How can a small protein grip a surface that mixes positive, negative and nonpolar groups? The target, a bacterial HTH TetR-type domain-containing protein, offers helices and loops where lysines and an arginine lie alongside a glutamate, hydrophobic side chains and exposed backbone. The binder is a 69-residue minibinder. Every structure and binding change here is a computed prediction, not an observation.

Target: MNASEKIKRKFIKVLVSLMEQEQLDRITVTEIVDACEVTRPTFYRHFKDKYDLVNWYFDILAQKSFRQMGVSLSLREGLITKFRLMMEEKIFFTSAFSSSAQNCLIDYDYECIYQFYKDVIHKKGDGLLTPEIDFLLRMYCHGSICMTAEWTKNRMPLTPEEMADLLIAAMPPGLYELLKDL

Starting binder: GLYTIDELDAADFSDDEYFRVFRRQFGLSPDDAELAVMLVQDGTPIDSVFRNVADDDDDKAERLRRRAQ

Computed backbone of the complex, before any changes:
């Protein structure tokens, strides 16, 4: 593990520890760097702010889950894996999903999921991402993230399998036909 | 070793000079030496640099400190 990655992982470990006692919006970069015994310049060489750190960690989890759809995982398996990882990182997601700050995780998760599915549809054929399909995709991604945030806020009452099955069932038929064979 | 902790805290070495010291005097791996150089150039005190490259293992950090005596 290179120096940059090692320090970034220490930042996220410390942040999750701080999240046990403070909401994300109240945690400061100074608290993070002090707990890591490094300096503010070291933090800012890697991240613009604490939300950038949060989103970076989410990217790692996304690479192990929904970004593997159509590669090592099916559509269903990718969703199950995402929700399983979210359950394993419950403190992280509970705190991060409570924020509505600029650059917050909820907005970033939407952008990542939307861009992922958009790229999948584009790769199937240039003409398949019609304005109508794009409307359905944007609506579905917004609803999906909203229900994911609600699930997290309510202490994750459904299993990853139940969440995945419900979200697949919620896909509009036109969108489902494009994504079902991932 | 070539340098004490106080000398390293007071030093203003280039990246290459710090890298050689961390590699040769302290026996750090190339990756750990690179981390140490980054931290010291950003103003991290040497004792904290040792704790960071030792992953907060107090025994490993103390072994590094001893190489500066």
């Amino acid at each position: 593990m290179n120096a940059s990655e090692k320090i970034k992982r220490k930042f996220i470990k410390v942040l999750v520890s701080l999240m046990e006692q403070e909401q994300l919006d109240r945690i400061t970069v100074t608290e993070i760097v002090d707990a890591c015994e490094v300096t503010r310049p070291t933090f800012y060489r890697h991240f613009k702010d604490k939300y950038d750190l949060v989103n970076w960690y989410f990217d790692i989890l996304a690479q192990k889950s929904f970004r593997q759809m159509g590669v090592s995982l099916s559509l269903r398996e990718g969703l199950i894996t995402k929700f399983r990882l979210m359950m394993e990182e419950k403190i992280f997601f509970t705190s991060a999903f409570s924020s509505s700050a600029q650059n917050c995780l909820i907005d970033y998760d939407y952008e990542c999921i939307y861009q992922f599915y958009k790229d999948v549809i584009h790769k199937k054929g240039d003409g398949l991402l019609t304005p109508e399909i794009d409307f359905l995709l944007r609506m579905y991604c917004h609803g999906s993230i909203c229900m994911t945030a609600e699930w997290t806020k309510n202490r994750m009452p459904l299993t990853p399998e139940e969440m995945a099955d419900l979200l697949i069932a919620a896909m509009p038929p036109g969108l489902y036909e494009l994504l079902k064979d991932l | 070793g070539l340098y004490t902790i106080d000398e390293l805290d007071a030093a203003d070495f280039s990246d290459d000079e710090y890298f050689r010291v961390f590699r040769r005097q302290f026996g750090l791996s190339p990756d750990d030496a690179e981390l140490a150089v980054m931290l010291v150039q950003d103003g991290t005190p040497i004792d904290s640099v040792f704790r960071n490259v030792a992953d907060d293992d107090d025994d490993k950090a103390e072994r590094l400190r001893r190489r500066a005596q």

All mutations are in the binder, and each variant is built on and compared with the best design so far.

What do Asn52→Gly and Asp55→Ser do together? Asn52, in helix 4, hydrogen-bonds to the target's Lys10 and the backbone of its Cys36 and Glu37. Loop residue Asp55 forms a salt bridge with target Lys6.

Result: The pair is expected to hurt greatly, and no reliable bound structure emerges. Losing the amide and the charge could each matter.

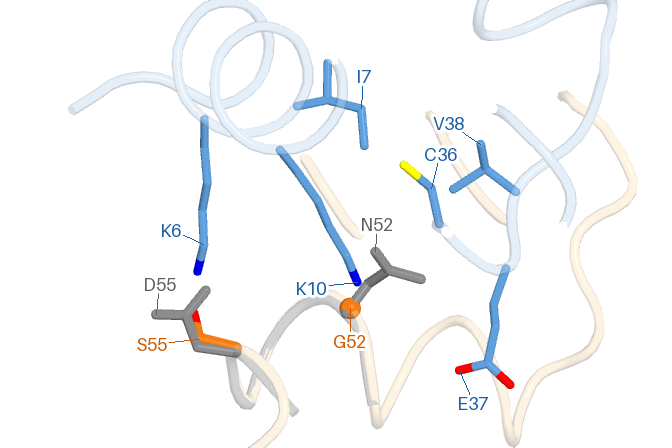
Asn52→Gly and Asp55→Ser overlaid on the earlier pose near target Lys6, Lys10, Cys36 and Glu37, with old side chains gray, new ones orange and target residues blue. Only one of the repeated predictions is pictured each time, with dashes for its possible hydrogen bonds; the discussion ignores those that don't recur across predictions.

How does a variant with Glu34→Gly and Arg51→Tyr fare? Glu34, in helix 3, rests against target Ala3, while Arg51, in helix 4, lies along target Glu37 and pairs with its charge.

Result: It is expected to hurt, with its placement uncertain. Tyrosine cannot form the salt bridge, and glycine may loosen the helix.

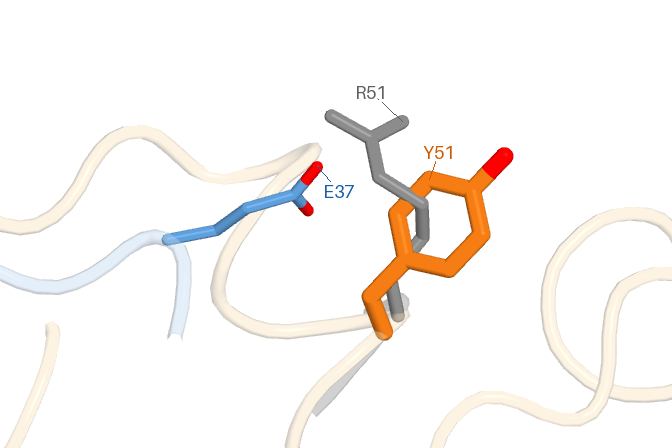
Arg51→Tyr beside target Glu37.

What about Leu35→Arg with Asn52→Asp? Leu35, in helix 3, contacts the target's Ala3 and Lys6, and Asn52 bonds to its Lys10 and nearby backbone.

Result: Binding is expected to suffer badly, and the complex cannot be modelled with confidence. Arginine may be repelled by target Lys6, while aspartate cannot donate hydrogen bonds to backbone carbonyls.

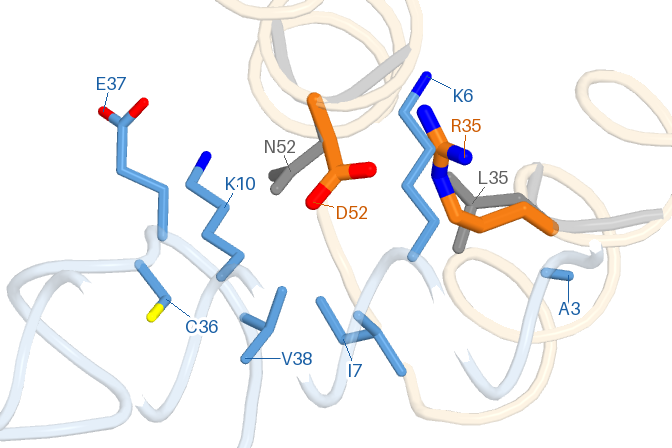
Leu35→Arg and Asn52→Asp on the earlier pose, near target Ala3, Lys6, Lys10 and Glu37.

What follows from Ser48→Ala? This helix 4 serine only grazes target Glu37.

Result: The mutation is expected to help greatly, and the variant becomes the best design so far. Ala48 makes equally little contact, while binder Met38 shifts from target Ile7 to Ala3. The contacts hardly explain the gain; alanine's preference for helices may steady helix 4.

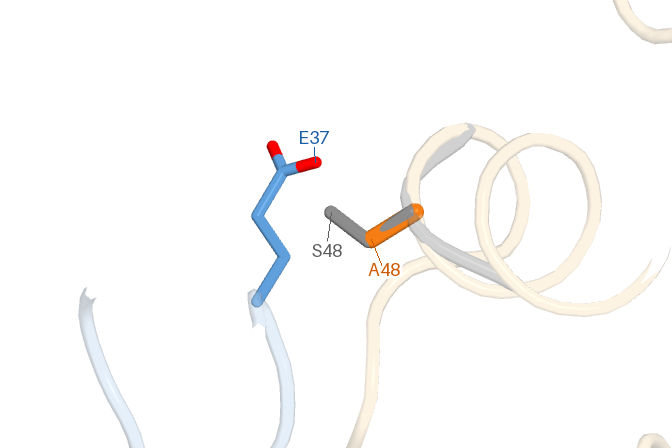
Ser48→Ala beside target Glu37.

What happens with Asp42→Gln? In helix 3, Asp42 forms a salt bridge with target Arg45, hydrogen-bonds to target Thr42, and sits against target Pro41 and Thr42. A backbone hydrogen bond also links it to target Thr39.

Result: This is expected to hurt severely, leaving no dependable pose. Glutamine is neutral and longer, so it probably disrupts both charge pairing and geometry.

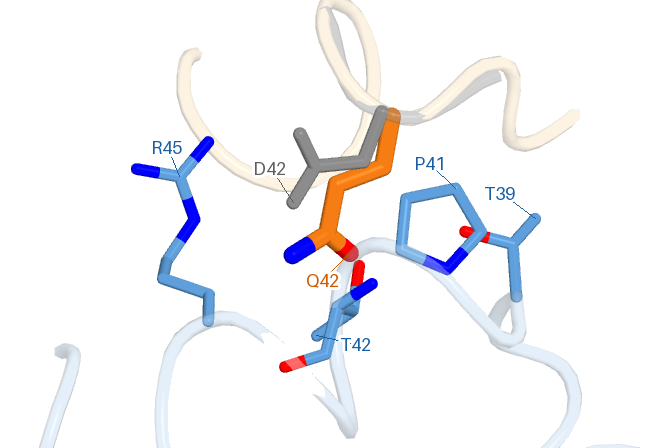
Asp42→Gln on the earlier pose, with target Thr39, Pro41, Thr42 and Arg45.

How do Asp42→Glu and Thr44→Tyr compare? Asp42 holds the polar network around target Arg45, and loop residue Thr44 brushes the target's Glu37, Val38 and Thr39.

Result: The combination is expected to hurt heavily, and the binding mode is unresolved. Glutamate keeps the charge but may reach too far, though the bulky tyrosine could also be responsible.

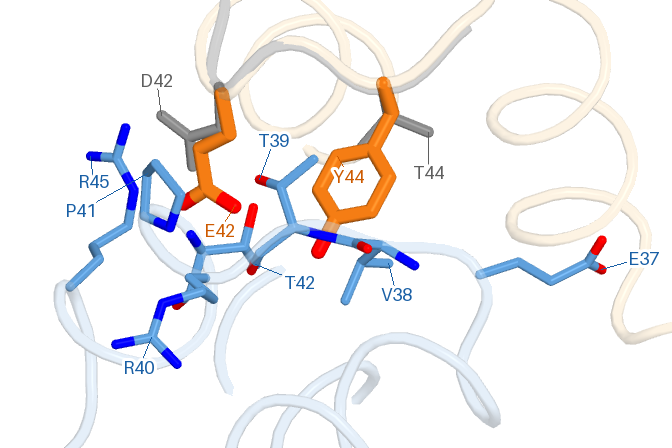
Asp42→Glu and Thr44→Tyr on the earlier pose, along target Glu37 to Thr42 and Arg45.

What comes of Thr44→Val plus Asn52→Phe? Thr44 makes only glancing contact, whereas Asn52 hydrogen-bonds to the target's Lys10, Cys36 and Glu37.

Result: Predicted binding is hurt considerably. Val44 meets target Val38, and Phe52 lies against target Ile7, Lys10 and Val38. However, binder Met38 loses target Ala3 and His46, and binder Asp42 loses target Pro41. The added nonpolar contact apparently cannot repay the lost hydrogen bonds and packing.

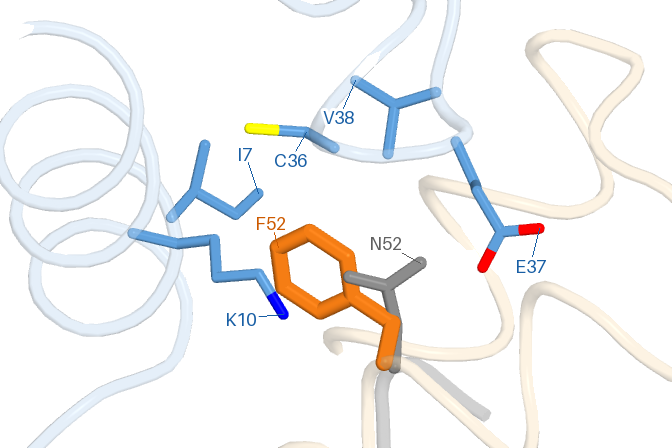
Asn52→Phe among target Ile7, Lys10, Cys36, Glu37 and Val38.

How does Asp42→Val fare? The aspartate engages target Thr39, Pro41, Thr42 and Arg45.

Result: Valine is expected to hurt greatly, with no trustworthy complex predicted. It is compact but offers neither charge nor side-chain hydrogen bonds. Together with glutamine and glutamate, this suggests that the site needs a side chain both short and acidic.

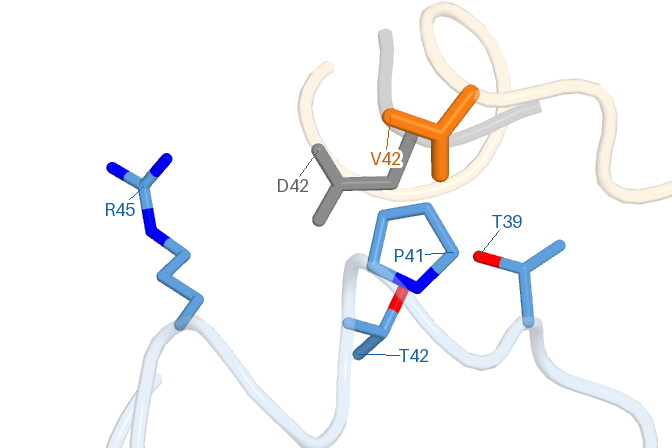
Asp42→Val on the earlier pose, facing target Thr39, Pro41, Thr42 and Arg45.

What does Leu39→Tyr do? Leu39, in helix 3, makes hydrophobic contact with target Val38.

Result: It is expected to hurt a great deal. Tyr39 reaches target Ile7, Val38 and Thr42, but binder Met38 loses target Ala3 and His46, and binder Arg51 no longer lies against target Glu37. The ring probably crowds its neighbours out of position.

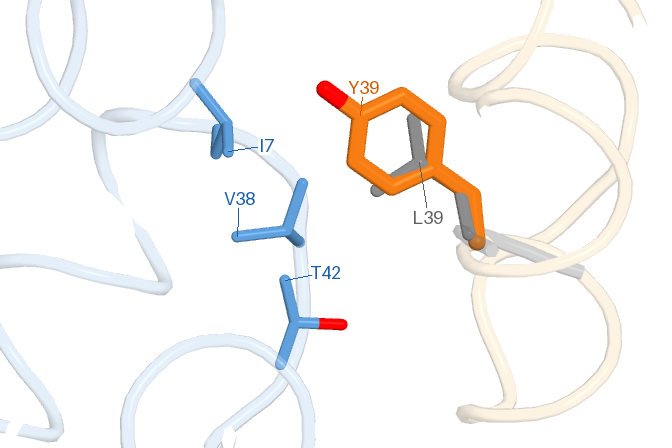
Leu39→Tyr with target Ile7, Val38 and Thr42.

What is the effect of Ala48→Gly? The alanine scarcely contacts target Glu37.

Result: Removing its methyl group is expected to hurt, although the faint contact persists. Glycine, like serine, favors helices less than alanine does, which fits a role in supporting the binder's fold.

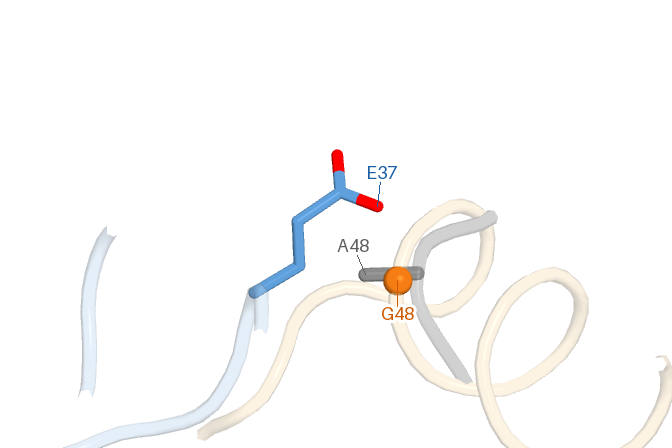
Ala48→Gly beside target Glu37.

What if Ala48→Arg accompanies Asn52→Glu? Ala48 skims target Glu37, and Asn52 bonds to that residue's backbone as well as to target Cys36 and Lys10.

Result: Together they are expected to hurt sharply, and the binder cannot be placed reliably. Opposite charges are available on the target, but arginine may be too large here, and glutamate lacks asparagine's hydrogen-bond donor.

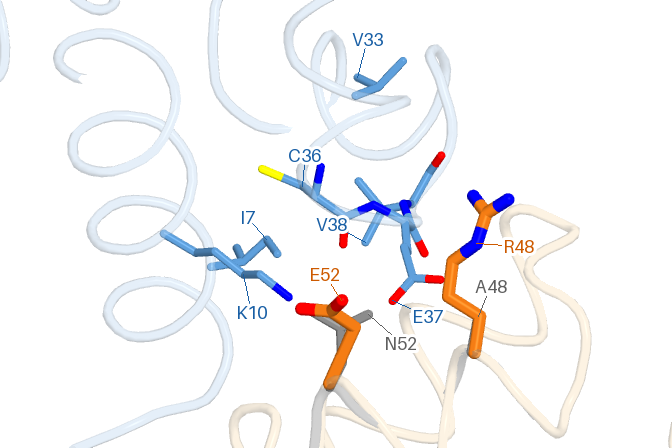
Ala48→Arg and Asn52→Glu on the earlier pose, near target Lys10, Cys36 and Glu37.

How do Val53→Asp and Asp55→Tyr play out? Val53, in helix 4, has marginal contact with target Lys6, the salt-bridge partner of Asp55.

Result: This variant is expected to hurt badly and yields no convincing pose. Tyrosine gives up the charge pair, and aspartate may destabilize the binder where a hydrophobic residue stood.

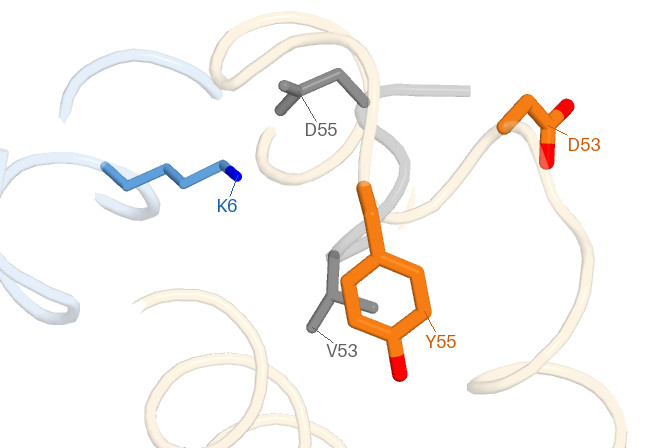
Val53→Asp and Asp55→Tyr on the earlier pose, near target Lys6.

What happens when Glu34→Gln joins Leu39→Tyr? Glu34 now only brushes target Ala3, and Leu39 rests on target Val38.

Result: Expected binding is again hurt greatly, with the arrangement left uncertain. Tyr39 alone already carries a large penalty, so little can be inferred about Gln34 except that it brings no rescue.

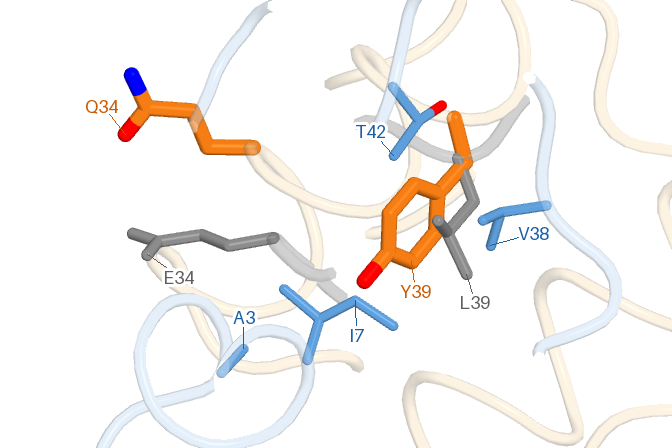
Glu34→Gln and Leu39→Tyr near target Ala3, Ile7, Val38 and Thr42.

What does Met38→Trp change? Met38, in helix 3, lies against the target's Ala3, Arg45 and His46.

Result: It is expected to make little difference, and methionine stays. Trp38 keeps those partners and adds target Ser4. Binder Asp31 gains contact with target Asn2, and binder Leu39 with target Thr42, but binder Asn52 loses its bond to the target's Glu37 backbone. Gains and losses may cancel.

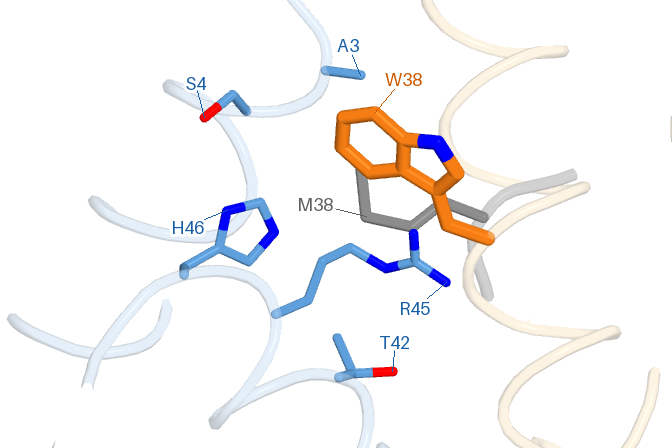
Met38→Trp with target Ala3, Ser4, Arg45 and His46.

How about Leu39→Phe? The leucine's partner is target Val38.

Result: Phenylalanine is expected to hurt substantially, and no clear docking emerges. It lacks tyrosine's hydroxyl, so the bulk or rigid shape of the ring is the likely problem for both.

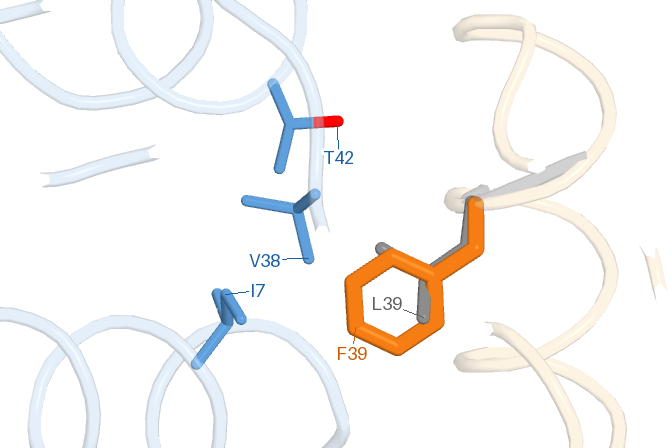
Leu39→Phe on the earlier pose, with target Ile7, Val38 and Thr42.

What do Met38→Phe and Asp55→Leu bring? Met38 contacts target Ala3, Arg45 and His46, while Asp55 pairs with target Lys6.

Result: The two are expected to hurt greatly. Phe38 keeps target Ala3 and Arg45 but not His46, Leu55 makes no lasting contact, and binder Asn52 loses its bond to the target's Glu37 backbone. Since tryptophan is tolerated at position 38, the missing salt bridge is a plausible cause, though neither mutation is isolated.

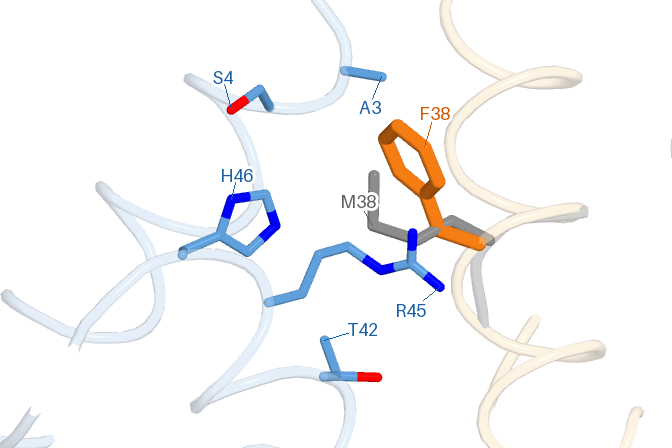
Met38→Phe with target Ala3, Arg45 and His46.

What is the effect of Lys60→Leu and Ala61→Leu? Both positions lie in helix 5, and neither consistently touches the target.

Result: The pair is expected to help and is kept. Neither leucine makes steady target contact. Binder Asp56 loses both its salt bridge with target Lys10 and its unfavorable closeness to target Glu37. These contacts do not clearly explain the gain; the leucines may alter the binder's own packing and move the adjacent loop.

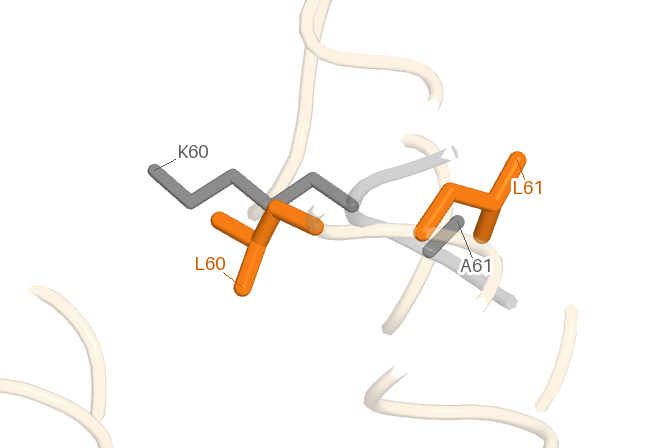
Lys60→Leu and Ala61→Leu, with no target residue close enough to be drawn.

The best design overall carries Ser48→Ala, Lys60→Leu and Ala61→Leu. Its interface is modelled with confidence, and it is predicted to bind far better than the starting binder.

Final binder: GLYTIDELDAADFSDDEYFRVFRRQFGLSPDDAELAVMLVQDGTPIDAVFRNVADDDDDLLERLRRRAQ

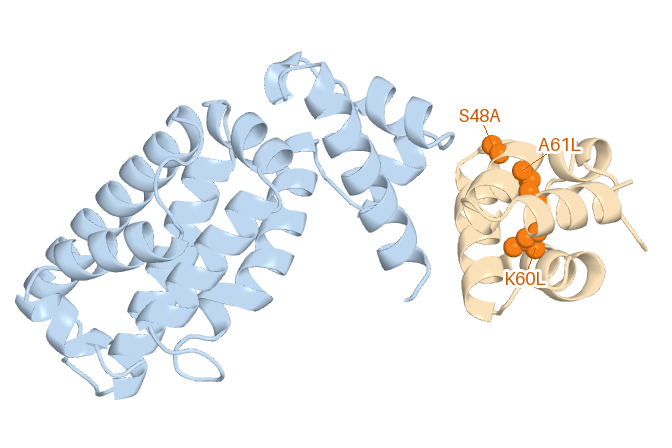
The final complex, with the target pale blue, the binder pale orange and the changed side chains as orange spheres.

For this target, the predictions favor an interface carried by binder helices 3 and 4. Position 42 most clearly needs a short acid, aspartate, facing target Thr42 and Arg45. Position 52 appears to suit asparagine, which bonds to both target Lys10 and the Cys36 and Glu37 backbone, although it is never mutated alone. The final model also pairs binder Asp32 with target Lys6 and binder Arg51 with target Glu37.

Among nonpolar contacts, the predictions favor leucine at binder position 39 against target Val38 and accept methionine or tryptophan at 38, while binder Glu34 and Leu35 cover target Ala3. Away from the main contacts, they favor alanine at 48 and the leucine pair at 60 and 61.

They argue against aromatic rings at 39, glycine at 48 and neutral replacements at 42. With less certainty, they discourage trading Asn52 for an acid or a ring, or removing the charge at 55, even though its salt bridge is absent from the final model.